# Pairing a minibinder with a CinA domain, strand to strand

The starting design is a 76-residue minibinder that lays its fourth strand alongside a strand of its target and rests its helix on the neighbouring surface. That target is a CinA C-terminal domain-containing protein from Ruminococcus.

Target sequence: MVSSKFSECNAEKLDKTVNDVVKLLEQKGLTISTAESCTGGLLSELITSVSGASAVFELGICTYSERIKTEFLGVSAGTIRDFGVVSEETALSMVRGLKKCSGADVCVSVTGVAGPSGGTAETPVGTVYIGFDICGRQFVCLPELWKLSDRSRENIRRCAAAFAFETIEKMLMEARTD

Starting design: MSLTLLSKREYDLGDVFLRLDISKDEDGDIVYTARLKFENGTQVFAYSRDLESLIEFVKFLAKIARVFEKAIEEEQ

This is the structural model for those sequences.
Amino acid sequence: MVSSKFSECNAEKLDKTVNDVVKLLEQKGLTISTAESCTGGLLSELITSVSGASAVFELGICTYSERIKTEFLGVSAGTIRDFGVVSEETALSMVRGLKKCSGADVCVSVTGVAGPSGGTAETPVGTVYIGFDICGRQFVCLPELWKLSDRSRENIRRCAAAFAFETIEKMLMEARTD
Amino acid sequence: MSLTLLSKREYDLGDVFLRLDISKDEDGDIVYTARLKFENGTQVFAYSRDLESLIEFVKFLAKIARVFEKAIEEEQ
């Protein structure tokens, strides 16, 4: 989806992308909500750092435990048991729950292994699923963040945020505004 | 959501690899899933209960990827 360089997450570029997303949302009369786990509120922080964010930002929730994902976003215990808390299925269920509770036009969910611990051979540090519901189009992305040279917790979280906002920007730029 | 796989088809579209799944959800309703793998390794999983809508979205995703790569080539 996003064709940006795999190994880069530039703080200046991220801030510009977030600013552009907020402006696009304002221009189109659209709202955004976030459901975060491994990013811990970073997406919400980035959105609210932009002047005018109150016109577009509906809800940011950090569902950092399995119980809270179930209770607040309706992620079933079966989904977590069968697929894991870090999975395509969990990211999709999180974004669907967020859409249901917030009603935002753009919803984004993040679940993954930011490290430095918690990785396995099957789900290494840098495994981050990012779910989207953008004006009714539902999808989940898995960028290869485990291949980054800098796999520090801070860099994984920032690159996940960068990917999320770059994806939203592209979707909004190519979408019809009817 | 628990899905029962009914069929799958795989396509190599050059700059993207596509797998299309037809599945049944817990209520017996049909769900279509497209799994895309782009040249940079990113995977995208898109879902719809309407096949035509999913196909149009897959085309849209592929177009976005091609536009980005084409713009980069023109900058060089």
């Amino acid at each position: 989806m996003v064709s940006s360089k795999f190994s880069e997450c530039n703080a200046e570029k991220l801030d510009k992308t977030v600013n552009d997303v907020v402006k696009l949302l304002e221009q189109k009369g659209l709202t955004i909500s976030t459901a975060e786990s491994c990013t811990g509120g970073l997406l919400s922080e980035l959105i609210t750092s932009v002047s005018g964010a109150s016109a577009v930002f509906e809800l940011g929730i950090c569902t950092y435990s399995e119980r809270i994902k179930t209770e607040f976003l309706g992620v079933s215990a079966g989904t977590i048991r069968d697929f894991g808390v870090v999975s395509e299925e969990t990211a999709l269920s999180m974004v669907r729950g967020l859409k249901k509770c917030s009603g935002a036009d753009v919803c984004v969910s993040v679940t993954g292994v930011a490290g430095p611990s918690g990785g396995t051979a099957e789900t290494p540090v840098g495994t981050v699923y990012i779910g989207f519901d953008i004006c009714g189009r539902q999808f989940v992305c898995l960028p290869e963040l485990w291949k980054l040279s800098d796999r520090s917790r801070e860099n994984i979280r920032r690159c996940a945020a960068a990917f999320a906002f770059e994806t939203i920007e592209k979707m909004l730029m190519e979408a019809r505004t009817d | 959501m628990s899905l029962t796989l009914l069929s799958k088809r795989e396509y190599d579209l050059g700059d993207v690899f596509l797998r299309l799944d037809i599945s049944k959800d817990e209520d017996g309703d049909i769900v279509y899933t497209a799994r895309l793998k782009f040249e940079n390794g990113t995977q995208v999983f898109a879902y719809s209960r309407d096949l035509e809508s999913l196909i149009e979205f897959v085309k849209f995703l592929a177009k976005i990827a091609r536009v980005f790569e084409k713009a980069i080539e023109e900058e060089q």

Binder residues Gln43, Phe45 and Tyr47 form backbone hydrogen bonds with the target's Leu142, Val140 and Gln138, respectively. From the binder's helix, Phe57 lies against target Arg137, Phe139 and Met171.

All structures and outcomes here are computed, and none has been checked by experiment. Each trial mutates the template, meaning the best design so far, and is judged against it.

## The pairing strand and the helix beside it

What does F45T+F60Q do? Predicted affinity falls. On the binder's strand, Thr45 keeps the backbone pairing and adds a hydrogen bond to target Glu88, but loses the ring's packing against Val140. On its helix, Gln60 gives up phenylalanine's fit against target Met171 and Glu174. Reduced nonpolar contact may be the cost, though neither mutation is tested alone.

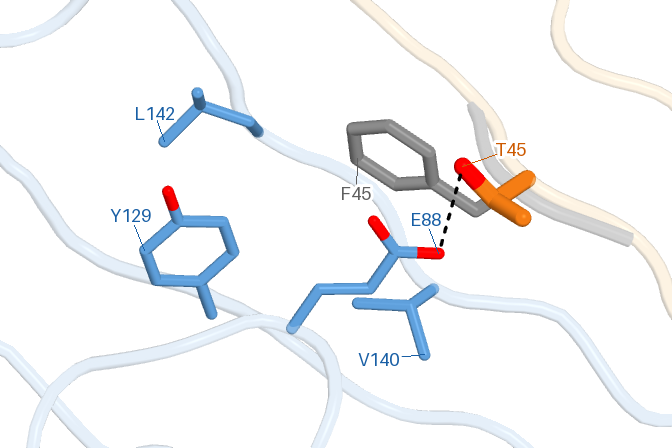
F45T beside target Glu88 and Val140, with the old side chain gray, the new one orange and target residues blue. These views use one predicted model apiece and draw its polar contacts as dashes; only those that persist from model to model count as bonds in the text.

How does F45E+L61I+I72L fare? It is a large predicted loss, with no reliable placement on the target. Binder Glu45 would put a negative charge beside target Glu88, so repulsion is plausible, although the two helix mutations may contribute.

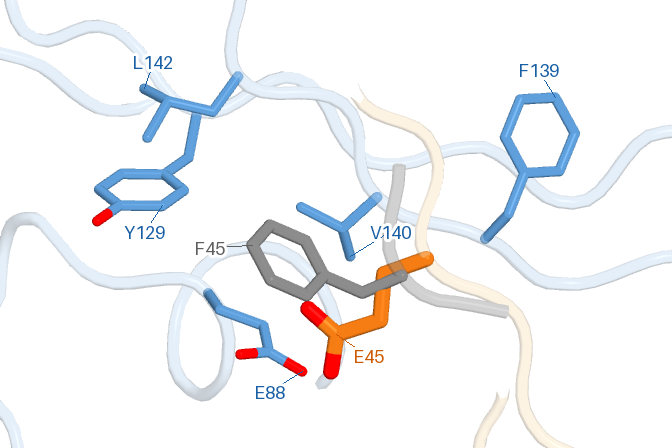
F45E overlaid on the template's pose, near target Glu88 and Val140.

What happens with F60Q+V67H, both on the helix? Predicted binding is reduced. Binder Gln60 still meets target Met171 but no longer packs against Glu174, while the new His67 only grazes target Lys170. Farther away, binder Arg35 loses its salt bridge to target Glu88, and binder Thr42 its contact with target Phe163.

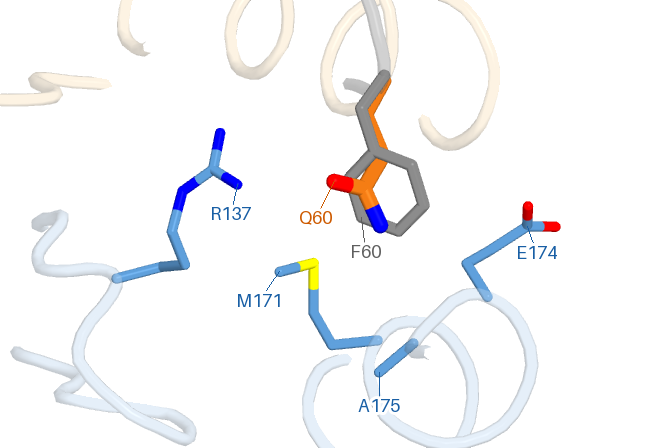
F60Q with target Arg137, Met171 and Glu174.

Where does T42N+F45T+E69M land? It comes out far behind in the prediction, and its binding position is uncertain. In the template, Thr42 sits against target Pro143 and Phe163, Phe45 covers target Val140, and Glu69 has no lasting contact. Making two packed strand positions more polar may be what hurts.

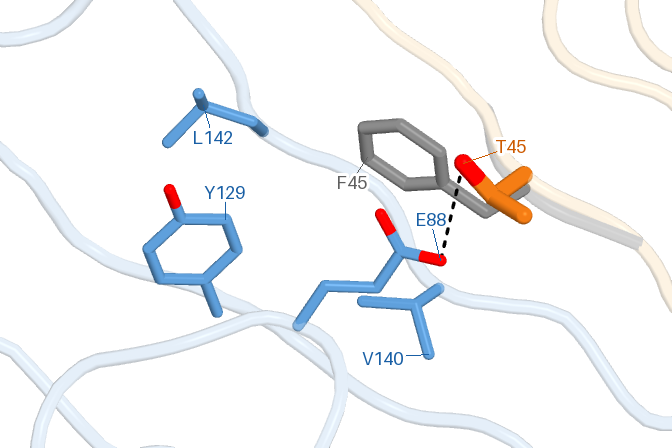
F45T among target Glu88, Tyr129, Val140 and Leu142.

Does M1W+S53D+F57W make a difference? Predicted binding is essentially unchanged, so the starting design remains the template. Binder Trp1 reaches target Thr79 and Leu92, and on the binder's helix Asp53 forms a salt bridge with target Arg137 while Trp57 keeps phenylalanine's partners. However, binder Tyr47 loses its backbone bond to target Gln138, perhaps offsetting the additions.

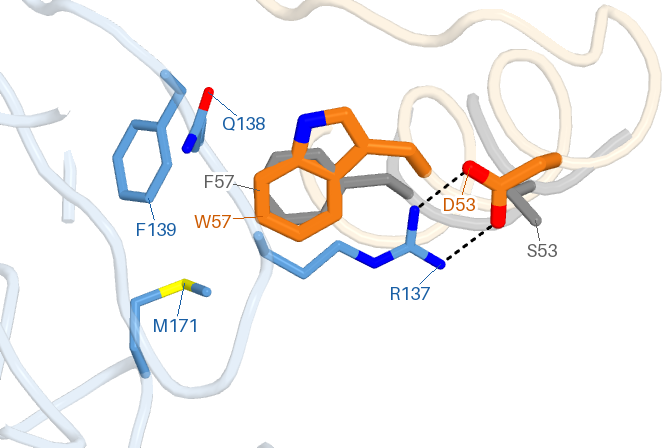
F57W and S53D facing target Arg137, Phe139 and Met171.

## The ends of the strand and their surroundings

What follows from Q43I+Y47V? Predicted affinity falls sharply, and no dependable complex emerges. Both new residues generally suit strands, but valine lacks the reach and hydroxyl with which binder Tyr47 covers target Leu92 and Phe139 and hydrogen-bonds to Glu88. Replacing binder Gln43, which lies against target Leu142, may matter too.

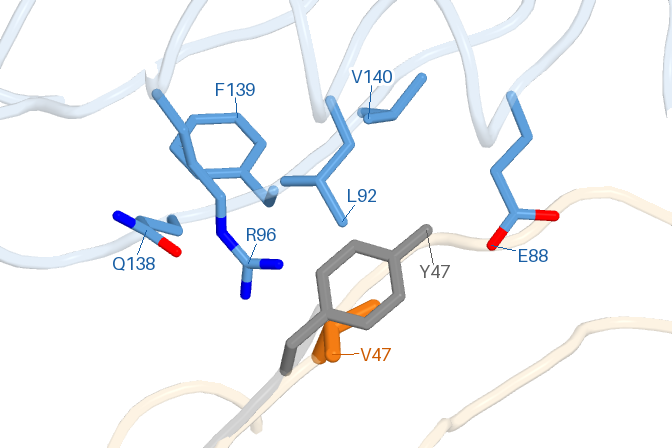
Y47V overlaid on the template's pose, near target Glu88, Leu92 and Phe139.

How about G41R+Y47K+I72Y? This variant is expected to be a much weaker binder, and cannot be placed with confidence. Binder Lys47 could in principle pair with target Glu88, but offers no flat ring for packing. The other mutations add bulk at binder positions 41 and 72, which previously only brushed the target, so the cause is unresolved.

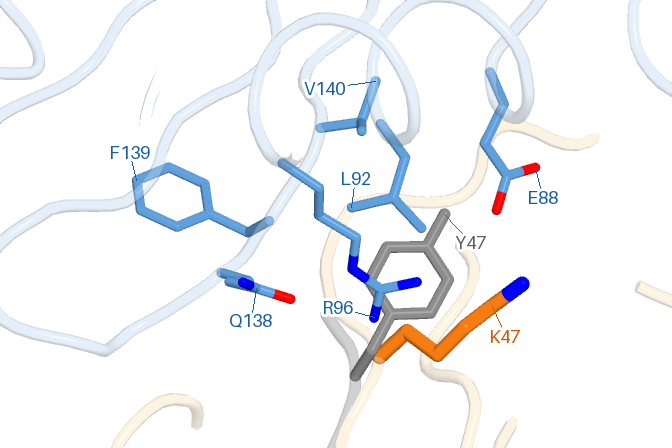
Y47K overlaid on the template's pose, beside target Glu88, Leu92 and Arg96.

What is the effect of M1E+F38I? It is a predicted loss. Binder Glu1 gains a hydrogen bond to target Thr79, and position 38, on the binder's third strand, makes no steady contact before or after. The cost may be indirect: on the helix, Ile64 leaves target Glu174, and Phe68 trades target Lys170 for Phe163.

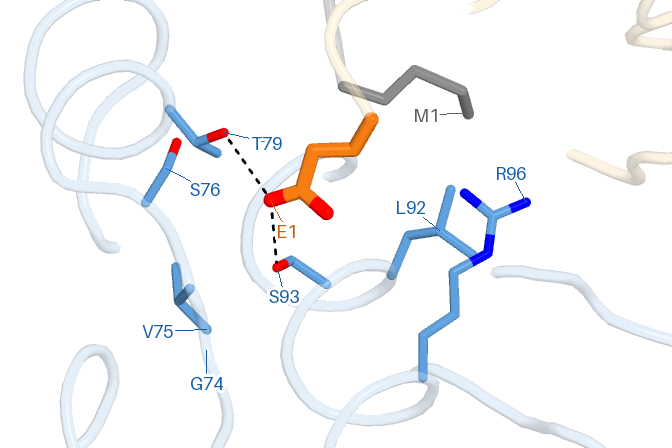
M1E near target Thr79, Leu92 and Arg96.

How does G41Y+Y47F+F57E compare? Predicted binding is greatly reduced, leaving no trustworthy arrangement to inspect. The binder loses the hydroxyl that bonds to target Glu88 and gains a large ring at position 41. Its Glu57 would also bring charge against target Phe139 and Met171, a likely penalty on such a nonpolar patch.

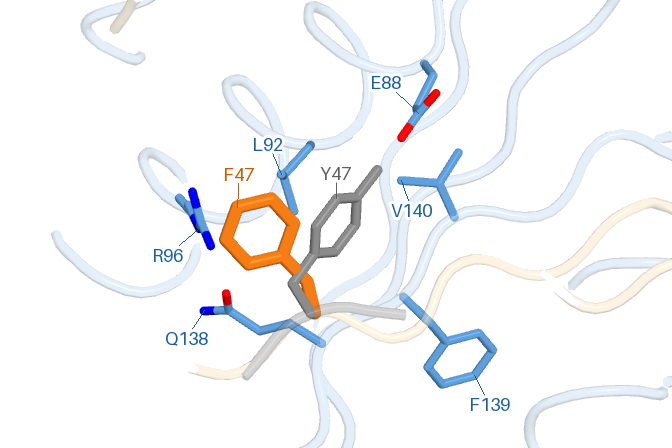
Y47F overlaid on the template's pose, with target Glu88, Leu92 and Phe139.

What comes of K8R+T42N+F60Q? Predicted affinity drops steeply, with no settled binding position. Binder Lys8 has no regular contact to lose, so suspicion falls on removing Thr42 from target Pro143 and Phe163 while also removing Phe60 from target Met171.

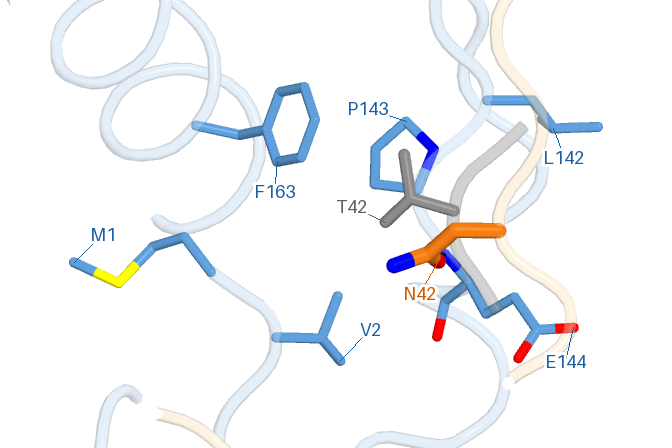
T42N beside target Pro143, Glu144 and Phe163.

## The rim of the interface

Does the conservative pair F17Y+L61I change anything? It comes out behind in the prediction. Binder position 17 stays out of contact, while Ile61 loses leucine's packing against the target's Met1 and only skims Phe139 and Met171. Isoleucine branches nearer the backbone and may fit this helix less well, despite a new salt bridge from binder Lys63 to target Glu174.

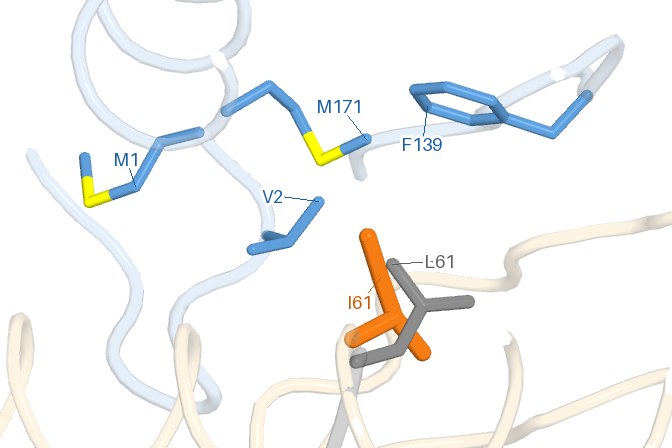
L61I with target Met1, Phe139 and Met171.

And F38M+G41N? The result is a large predicted loss, without a credible docked structure. Binder Phe38 has no steady target contact and Gly41 only brushes target Leu142 and Glu144, so contacts explain little. Glycine's backbone freedom or the ring's role within the binder could be involved.

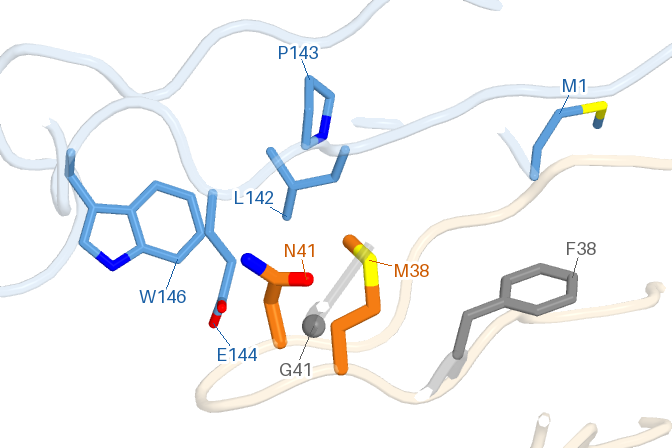
G41N and F38M overlaid on the template's pose, near target Leu142, Pro143 and Glu144.

What does R35Y+I55L bring? Predicted binding stays about level, and the template is retained. Tyr35, on the binder's third strand, gives up the salt bridge to target Glu88, while position 55 remains out of contact. That bridge therefore seems dispensable, as charge pairs competing with water often are.

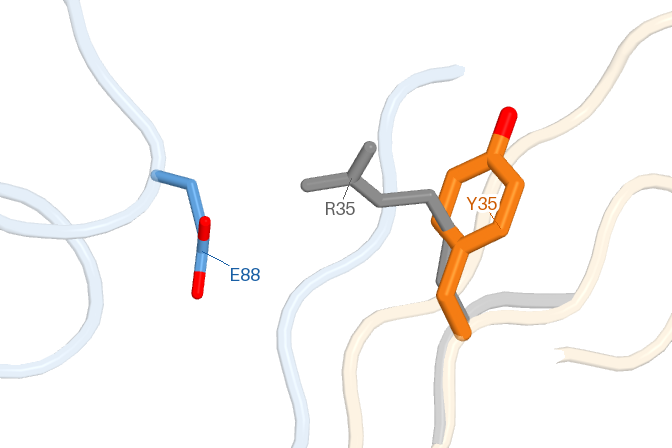
R35Y beside target Glu88.

## Along the target from Leu142 to Arg137

How does Q43R+F60Q+I64N turn out? It is a predicted gain and becomes the template. Binder Arg43 keeps glutamine's backbone bond and packing with target Leu142. The helix loosens its hold: Gln60 only grazes the target, Asn64 loses contact with target Glu174, and Phe68 leaves target Lys170. These contacts do not explain the gain, and no single mutation can take the credit.

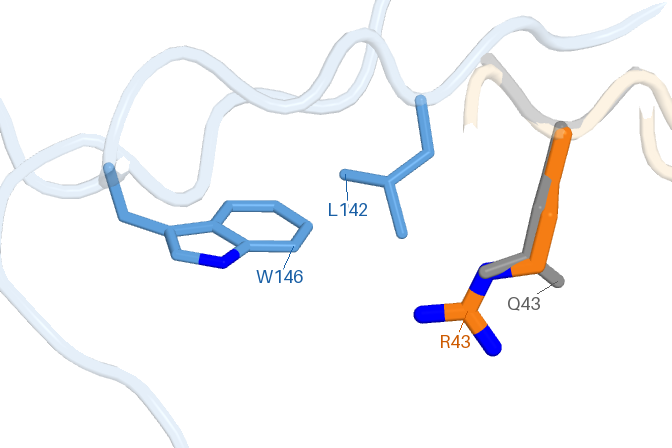
Q43R with target Leu142 and Trp146.

What does K8R+T42N+K63R do to this template? Predicted affinity falls a long way. Neither new arginine engages the target. Binder Asn42 hydrogen-bonds to the backbone of target Val2 and Glu144, but abandons threonine's packing against Pro143 and Phe163. The new polar bonds appear to be a poor substitute for that nonpolar fit.

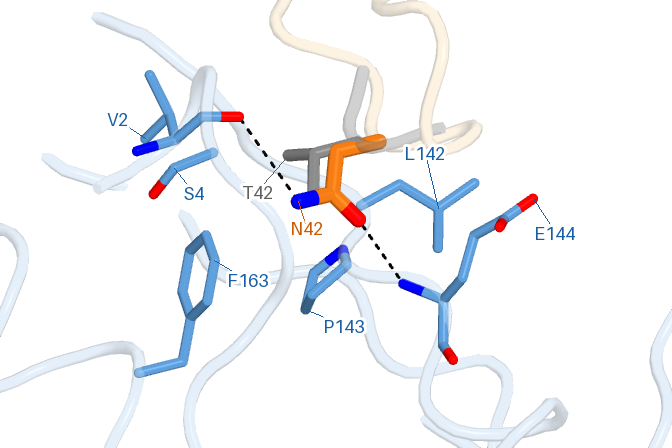
T42N among target Val2, Pro143, Glu144 and Phe163.

Where does M1A+Y47I+S53R stand? It is expected to be a far weaker binder, and its placement is unresolved. Ala1 shortens a side chain at the binder's margin, while Ile47 removes the ring and hydroxyl that meet target Leu92 and Glu88. Binder Arg53 could also repel target Arg137.

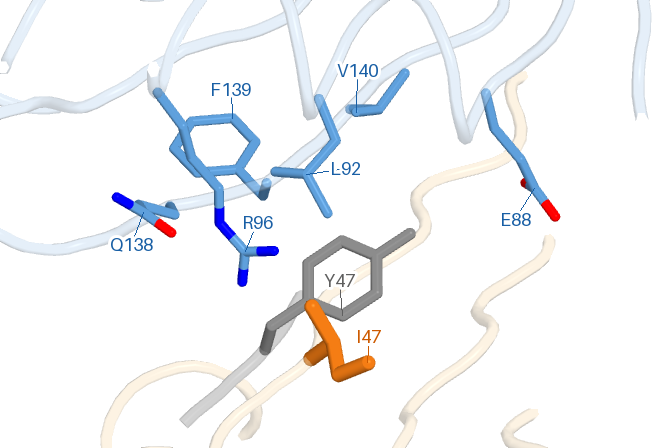
Y47I near target Glu88, Leu92 and Gln138.

What about S53D+Q60E? Predicted binding is improved, and both mutations join the template. Two binder helix positions that only skimmed target Arg137 now each form a salt bridge with it, and binder Met1 settles against target Leu92. Arginine's broad charged tip can engage two carboxylates, which plausibly explains the gain.

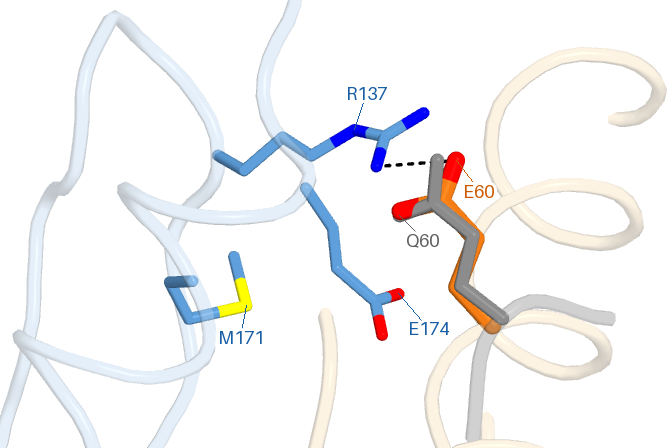
Q60E with target Arg137, Met171 and Glu174.

How does F45T+E60Q+I72P fare? Predicted binding is about the same, so the template stands. Binder Thr45 exchanges packing against target Val140 for a hydrogen bond to Glu88. On the helix, Gln60 holds target Arg137 by a hydrogen bond instead of a salt bridge, and Pro72 brushes target Phe6. The binder shifts, costing Tyr47 some packing, but its Asn64 and Phe68 now meet target Met171 and Phe163, possibly compensating.

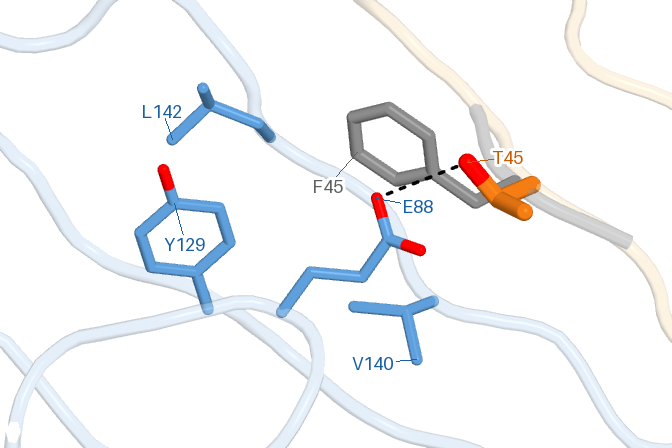
F45T next to target Glu88 and Val140.

## The interface as a whole

The best design carries Q43R+S53D+F60E+I64N relative to the start, and comes out far ahead of it in the prediction, with a confidently modelled interface.

Final design: MSLTLLSKREYDLGDVFLRLDISKDEDGDIVYTARLKFENGTRVFAYSRDLEDLIEFVKELAKNARVFEKAIEEEQ

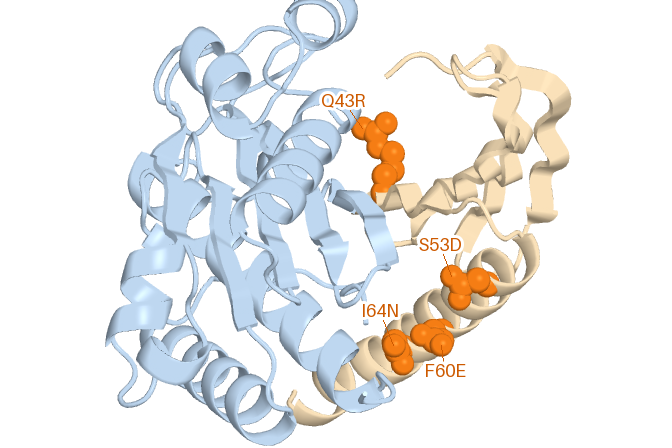
The final complex, with the target pale blue, the binder pale orange and side chains that differ from the start as orange spheres.

The predictions favor a binder strand that pairs through positions 43, 45 and 47 with target Leu142, Val140 and Gln138. Along it, they favor Tyr47 for both ring packing and a hydrogen bond to target Glu88, Thr42 against target Pro143 and Phe163, and glycine at 41. Every variant altering one of those three residues is a large predicted loss, though always alongside other mutations. Binder Val44, never varied, supplies nonpolar contact with target Phe139 and Cys141. Phenylalanine suits position 45, where threonine is tolerated in just one combination.

On the binder's helix, the favored arrangement is an aromatic residue at 57 over target Phe139 and Met171, with acidic residues at both 53 and 60 around target Arg137. The combined mutations suggest avoiding negative charge at binder positions 45 and 57, positive charge at 53, and asparagine at 42.